The target is a CHAP domain-containing protein from Pseudomonadota.

Target sequence: MADPINETAARIIAACESNWDAWKSDCSGFLKAVASDLGVLLQGNANAIGNYLENAADWQNLGTDKATAQMRANSGMLVVGSLNASGHGHVVVIVATDAAHVQPVGYWGRFGSVGRKNTTINYSWNNADLAQVKFYARTIF

Starting minibinder sequence: GSSDEEDEEDVKFLEDLVDDNAKDMSDEELEDFIRFLQELLEEAAGDDSPGKRYFKRKVRALIRRLRRRLARQRRRRRQ

Structure prediction before any mutation:
Amino acid sequence: MADPINETAARIIAACESNWDAWKSDCSGFLKAVASDLGVLLQGNANAIGNYLENAADWQNLGTDKATAQMRANSGMLVVGSLNASGHGHVVVIVATDAAHVQPVGYWGRFGSVGRKNTTINYSWNNADLAQVKFYARTIF
Amino acid sequence: GSSDEEDEEDVKFLEDLVDDNAKDMSDEELEDFIRFLQELLEEAAGDDSPGKRYFKRKVRALIRRLRRRLARQRRRRRQ
Repeated sequence: MADPINETAARIIAACESNWDAWKSDCSGFLKAVASDLGVLLQGNANAIGNYLENAADWQNLGTDKATAQMRANSGMLVVGSLNASGHGHVVVIVATDAAHVQPVGYWGRFGSVGRKNTTINYSWNNADLAQVKFYARTIF
Repeated sequence: GSSDEEDEEDVKFLEDLVDDNAKDMSDEELEDFIRFLQELLEEAAGDDSPGKRYFKRKVRALIRRLRRRLARQRRRRRQ
């Protein structure tokens, strides 16, 4: 039996929705705007954010553990998926879902018009890159 | 709206995503991928700029490609 989405997880989804129209074409910008609404400061581009999250004391490093990333998002934590790359990296916000999915569900901005909301992250990276995505979780208030 | 350059980059991204992933997808995953691409077409439906006409044409081609793959994959299972 699927659990209902808790109130804190719903606040994260609402922050994603309220920032979508303004930031859907900017992956790091979208994440920073969502985080800022939730009282969390992130700075720089996607690669800089990934480097910061890897060692930040307030963030739990989940490695590549997709199931744990989804569970943390369902429990009301702010969860970020991140993969650094030559040039521009990419970051996504993992969000709670009451549906069963193989891949975590997220929101992300992206250059152009192919950013997505409430979509499994296999549409954000190819399979080889998807296997290397790292997840980070923190509490919000 | 997006520029012609942005629409070309979107197409390249989607083509790379299909090229890298489709051969390993189950029937259900292919159907989901087709639905994803159809959603992109719906979002672009009201935009007739040259860049979006190109984008829509290319996305429709990707959908046809995935449908052919799905059909071939289903035939192999029956044999």

All the structures and binding outcomes described here come from computational prediction, and none has been measured.

The first variant changes the binder's F to Y at position 13, and it scores below the starting design, which remains the parent. In the parent, F13 projects from helix 1 and lies against the target's R110, V114 and S124. Tyrosine keeps the ring and adds only a hydroxyl, yet the binder can no longer be placed with confidence. Possibly the site has no room for that hydroxyl, or no partner to make up for the water it must shed.

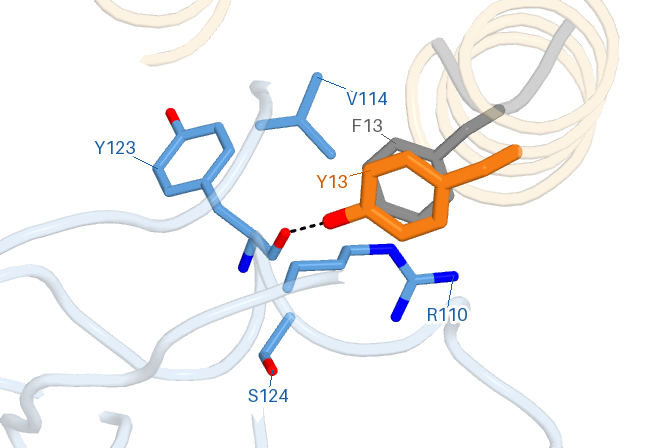
F to Y at binder position 13 beside target R110, V114, Y123 and S124, with the old side chain in gray, the new one in orange and the target's residues in blue. These views use one predicted model apiece and draw its polar contacts as dashes; the discussion ignores those that don't recur across predictions.

Two replacements in helix 2, F to L at position 33 and E to D at position 39, make the modelled interaction much weaker. The parent's F33 rests against the target's Y123 and hydrogen bonds to it through the backbone, while E39 forms a salt bridge with the target's R116. Leucine gives up the flat aromatic face, and aspartate holds the same charge on a shorter arm. Either could matter, but the variant has no reliable pose to inspect.

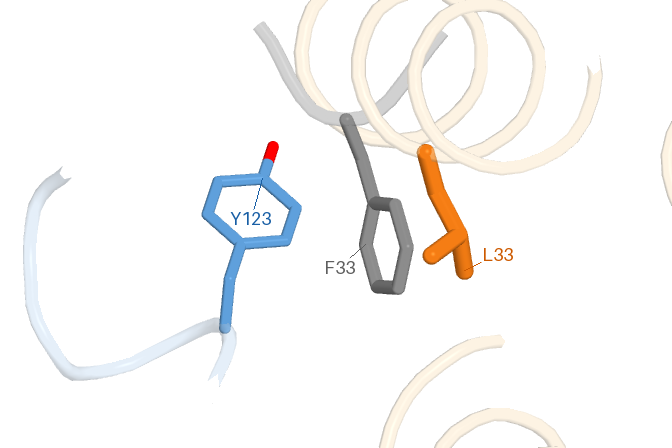
F to L at binder position 33, with target Y123.

With L to T at position 17, the design falls far below the parent. L17, one turn along helix 1 from F13, nestles against the target's Y123 and N126, and without it no definite binding mode emerges. Threonine is shorter, more polar and less comfortable in a helix, so it probably cannot supply the nonpolar bulk that leucine brings here.

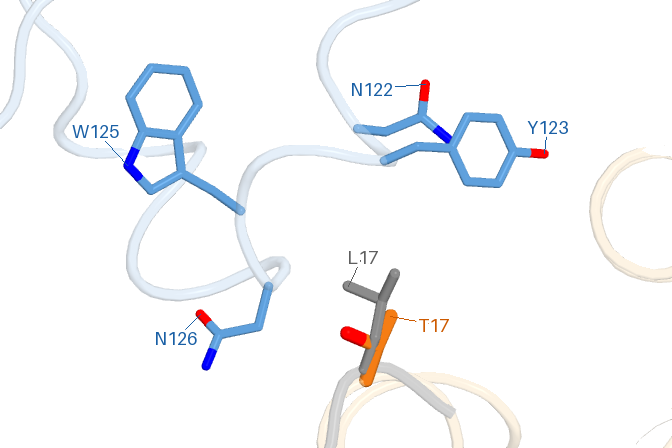
L to T at binder position 17, overlaid on the parent's pose, with target N122, Y123, W125 and N126.

Pairing L to M at position 14 with F to I at position 33 also weakens the modelled interaction sharply. In the parent, L14 touches the target's V114 and F33 meets Y123. Both new residues are hydrophobic, but methionine is more flexible than leucine and isoleucine is branched close to the backbone. The docking becomes uncertain, which suggests that shape matters at one or both sites.

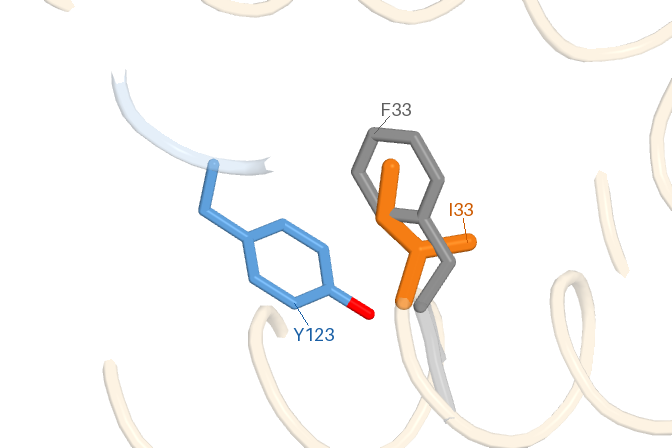
F to I at binder position 33, overlaid on the parent's pose, with target Y123.

The next variant carries E to Q at position 6 and L to K at position 17, and it scores far below the parent. E6, early in helix 1, normally lies against the target's F111 and G112, and glutamine keeps its size while removing its charge. Lysine puts a charge where leucine covered Y123 and N126. There is no trustworthy pose, and the earlier threonine result makes position 17 the likelier culprit without clearing position 6.

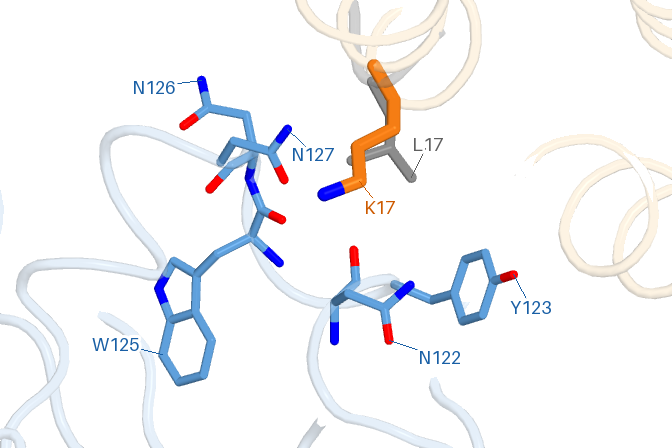
L to K at binder position 17, overlaid on the parent's pose, with target N122, Y123, W125, N126 and N127.

F to H at position 13, together with E to D at position 39, leaves the modelled interaction much weaker. Histidine offers the target's R110, V114 and S124 a smaller, more polar ring, and aspartate may struggle to reach R116. The binder's placement is again unresolved. The shares cannot be separated, though tyrosine and histidine are both consistent with a preference for a wholly nonpolar ring at 13.

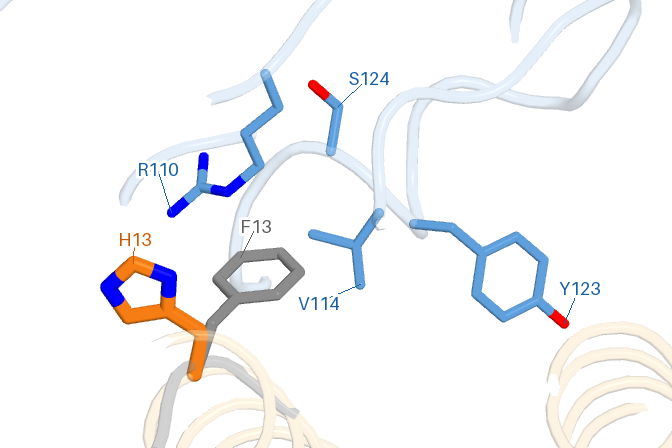
F to H at binder position 13, overlaid on the parent's pose, with target R110, V114, Y123 and S124.

Three replacements come together next: D to Y at position 10, D to Q at position 20 and E to F at position 39. The variant scores below the parent. Each removes a carboxylate with a polar partner on the target: D10 hydrogen bonds to the side chain and backbone of S113, D20 hydrogen bonds to N126, and E39 pairs with R116. Large rings are poor substitutes for such groups, but with no dependable model of the complex, the loss cannot be assigned to any one change.

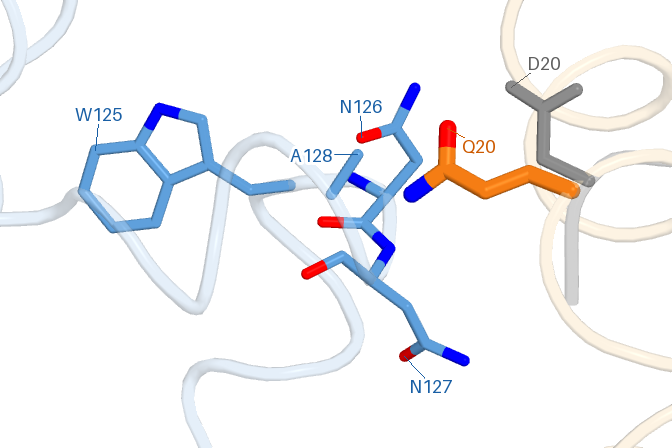
D to Q at binder position 20, overlaid on the parent's pose, with target W125, N126, N127 and A128.

Changing E to R at position 29 makes the modelled interaction weaker. This helix 2 glutamate only grazes the target's Y123, so its contacts hardly explain why the pose becomes uncertain. The charge reversal may be unwelcome near a target surface that carries arginines, or it may disturb the binder itself.

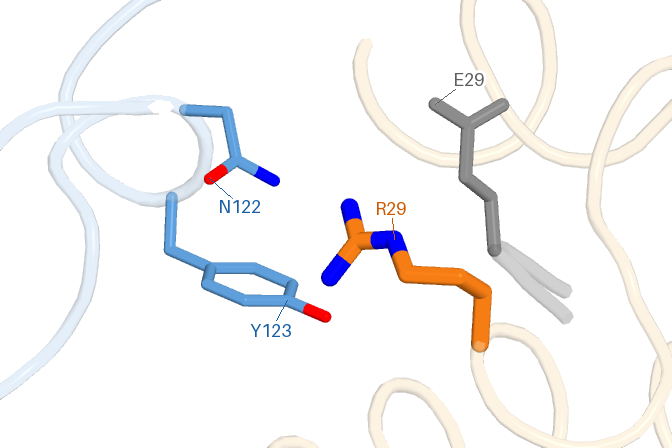
E to R at binder position 29, with target N122 and Y123.

With E to L at position 8 and D to S at position 20, the modelled interaction gets much stronger. Neither glutamate nor leucine at 8 makes a lasting contact with the target. At 20, serine stays against the target's N126 but lacks the hydrogen bond that aspartate made, so that bond is evidently dispensable. Leucine may steady helix 1, a small neutral residue may sit more easily beside N126, or losing acidic groups may ease repulsion along a very negative helix. The credit belongs to the pair, and this variant becomes the parent.

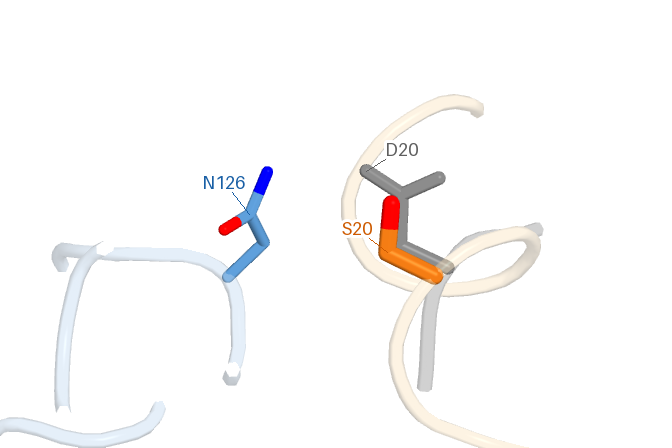
D to S at binder position 20, with target N126.

E to M at position 6 and F to V at position 33 together score below this new parent. Methionine keeps glutamate's contacts with the target's F111 and G112. Valine, however, only brushes Y123, where phenylalanine had both close packing and a backbone hydrogen bond. That visible loss fits the other variants with aliphatic residues at 33, although methionine may also contribute.

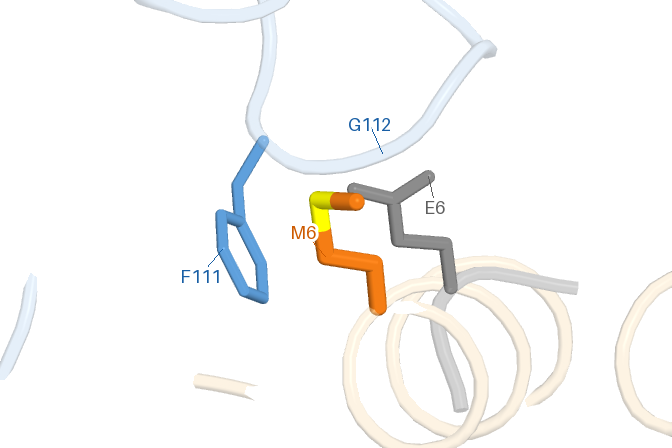
E to M at binder position 6, with target F111 and G112.

A variant with D to N at position 7, E to A at position 9 and R to N at position 78 scores above the parent. Position 7 in helix 1 and position 78 at the end of helix 3 have no persistent target contact before or after. Alanine at 9 lies against the target's F111, as glutamate did. The contacts therefore offer no clear explanation, though alanine favors helices and helix 1 again becomes less acidic. All three replacements are carried forward.

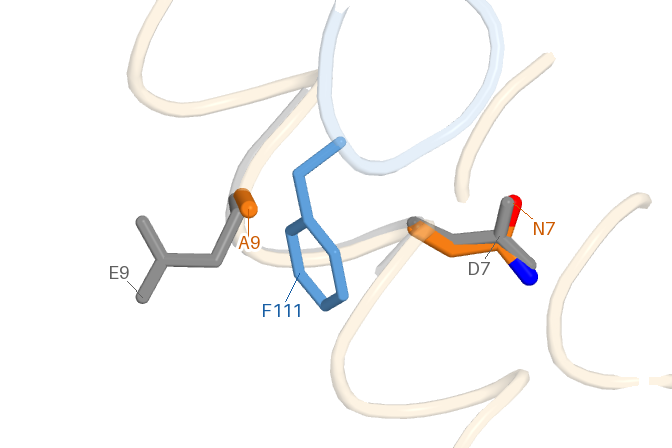
E to A at binder position 9 and D to N at position 7, with target F111.

Replacing D with A at position 4 leaves the modelled interaction essentially unchanged, and the parent stays. Neither residue engages the target from this spot at the start of helix 1. Removing negative charge is apparently not enough in itself.

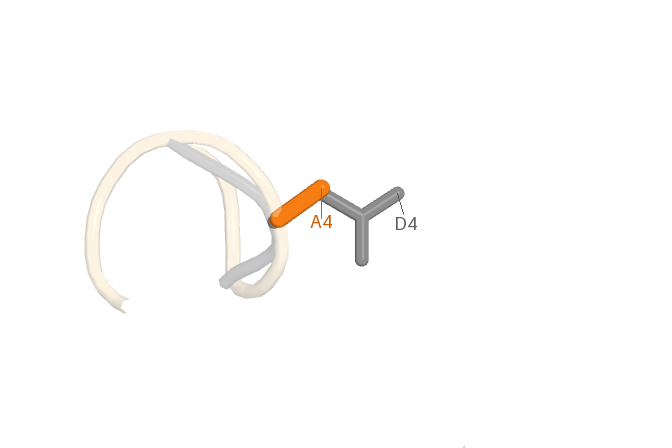
D to A at binder position 4, with no target residue near enough to draw.

The combination of E to M at position 5, E to L at position 6 and L to A at position 14 scores far below the parent. In the parent, E5 skims the target's F111, E6 lies against F111 and G112, and L14 covers V114. The variant has no well-defined pose. Alanine would plausibly leave a gap beside V114, but the two lost glutamates could matter too.

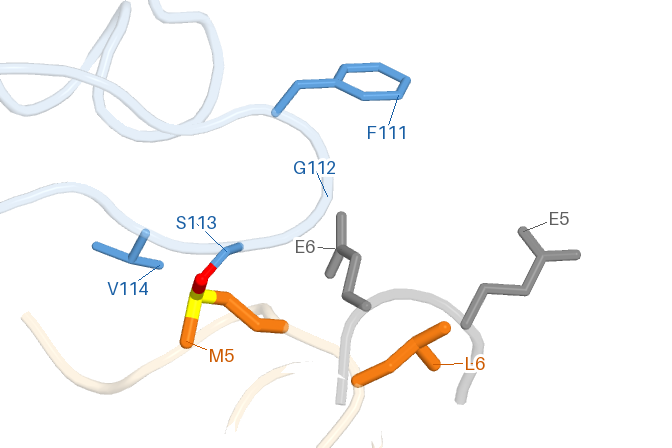
E to L at binder position 6 and E to M at position 5, with target F111, G112, S113 and V114.

On its own, E to L at position 6 makes the modelled interaction weaker. Leucine still meets the target's F111 and G112, so the contacts do not reveal the cause, but a hydrophobic side chain brings no advantage despite the neighboring ring. The drop is smaller than in the preceding variant, implying that the changes at 5 or 14 added to the damage there.

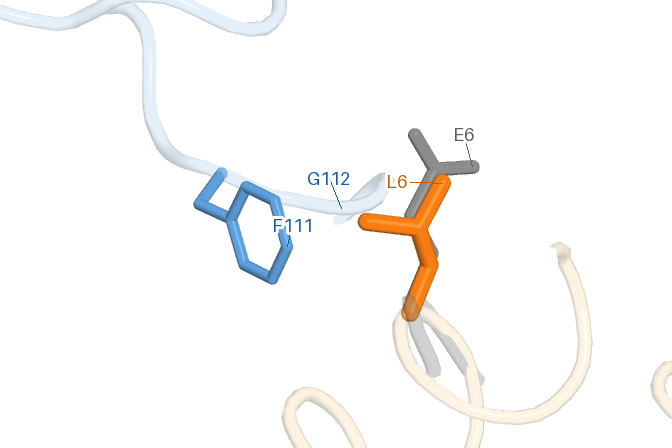
E to L at binder position 6, with target F111 and G112.

When E to P at position 5 is combined with L to M at position 14, the modelled interaction becomes much weaker. Proline just reaches the target's F111, as glutamate did, and methionine still touches V114. Farther along helix 1, however, the binder's D16 loses a hydrogen bond to the target's N126. Proline may alter the start of the helix, or methionine may seat it differently. Every variant that replaces L14 has fared badly, though always with other changes present.

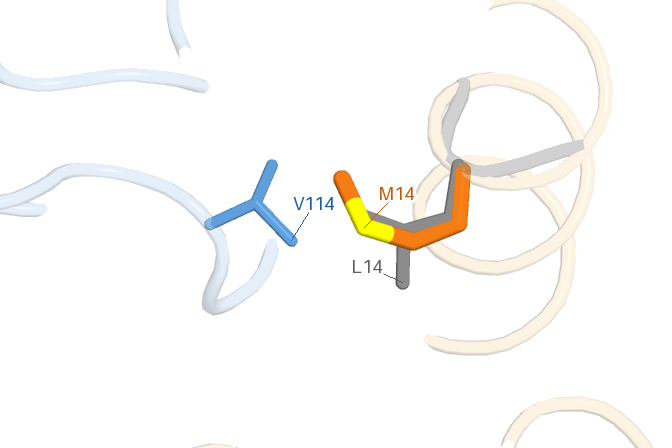
L to M at binder position 14, with target V114.

S to L at position 2 strengthens the modelled interaction. Serine, in the loop before helix 1, had no regular partner, whereas leucine packs against the target's K24 and V114, and the pose shifts. The binder's E6 leaves F111 and G112 to hydrogen bond with S25 and rest against S113, while A9 moves from F111 to S113. Leucine suits both the valine and the nonpolar stem of the lysine, so it probably anchors the binder's N terminus in this new arrangement. The replacement is kept.

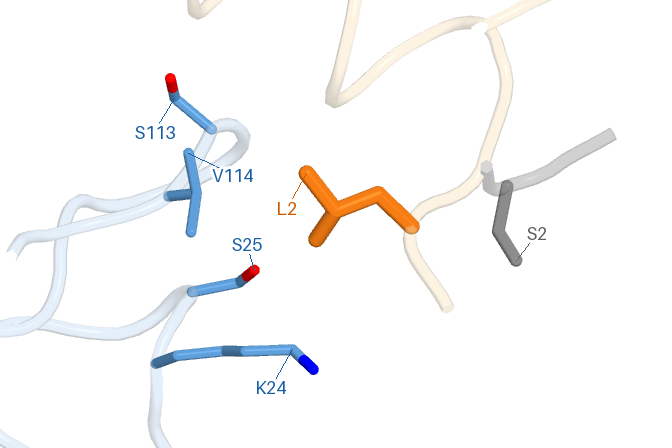
S to L at binder position 2, with the old binder overlaid on the new pose and target K24, S25, S113 and V114 drawn.

This last variant is the best of the run. It scores far above the starting design, has a confidently predicted interface, and carries the new residues L2, N7, L8, A9, S20 and N78.

Final sequence: GLSDEENLADVKFLEDLVDSNAKDMSDEELEDFIRFLQELLEEAAGDDSPGKRYFKRKVRALIRRLRRRLARQRRRRNQ

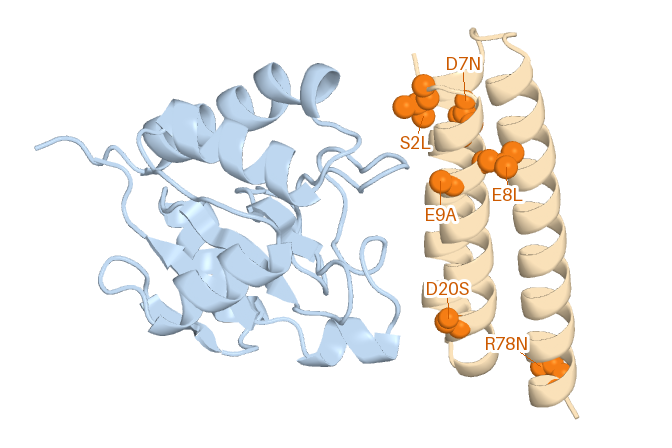
The whole final complex, with the target in pale blue, the binder in pale orange and the side chains that differ from the start as orange spheres.

The predictions favor a binder that presents nonpolar side chains to the target's loops, especially around Y123. That means phenylalanine at 13 against R110, Y123 and S124, leucine at 17 against Y123 and N126, and probably an aromatic ring at 33. The binder's F36 against R116, T119 and Y123, and its L40 against R116, extend this surface, though neither was varied. Leucine at 2 adds a contact with K24 and V114.

Polar residues border this core in the final model. The binder's E6 hydrogen bonds to S25, D10 bonds to S113 and forms a salt bridge with R116, N21 bonds to the backbone of N127, and D32 bonds to Y123. Small side chains are accommodated at 9 and 20, though each arrived with other replacements. The predictions argue against polar substitutes at 13 or 17, leucine at 6 and arginine at 29, and, less directly, against losing the ring at 33 or replacing L14.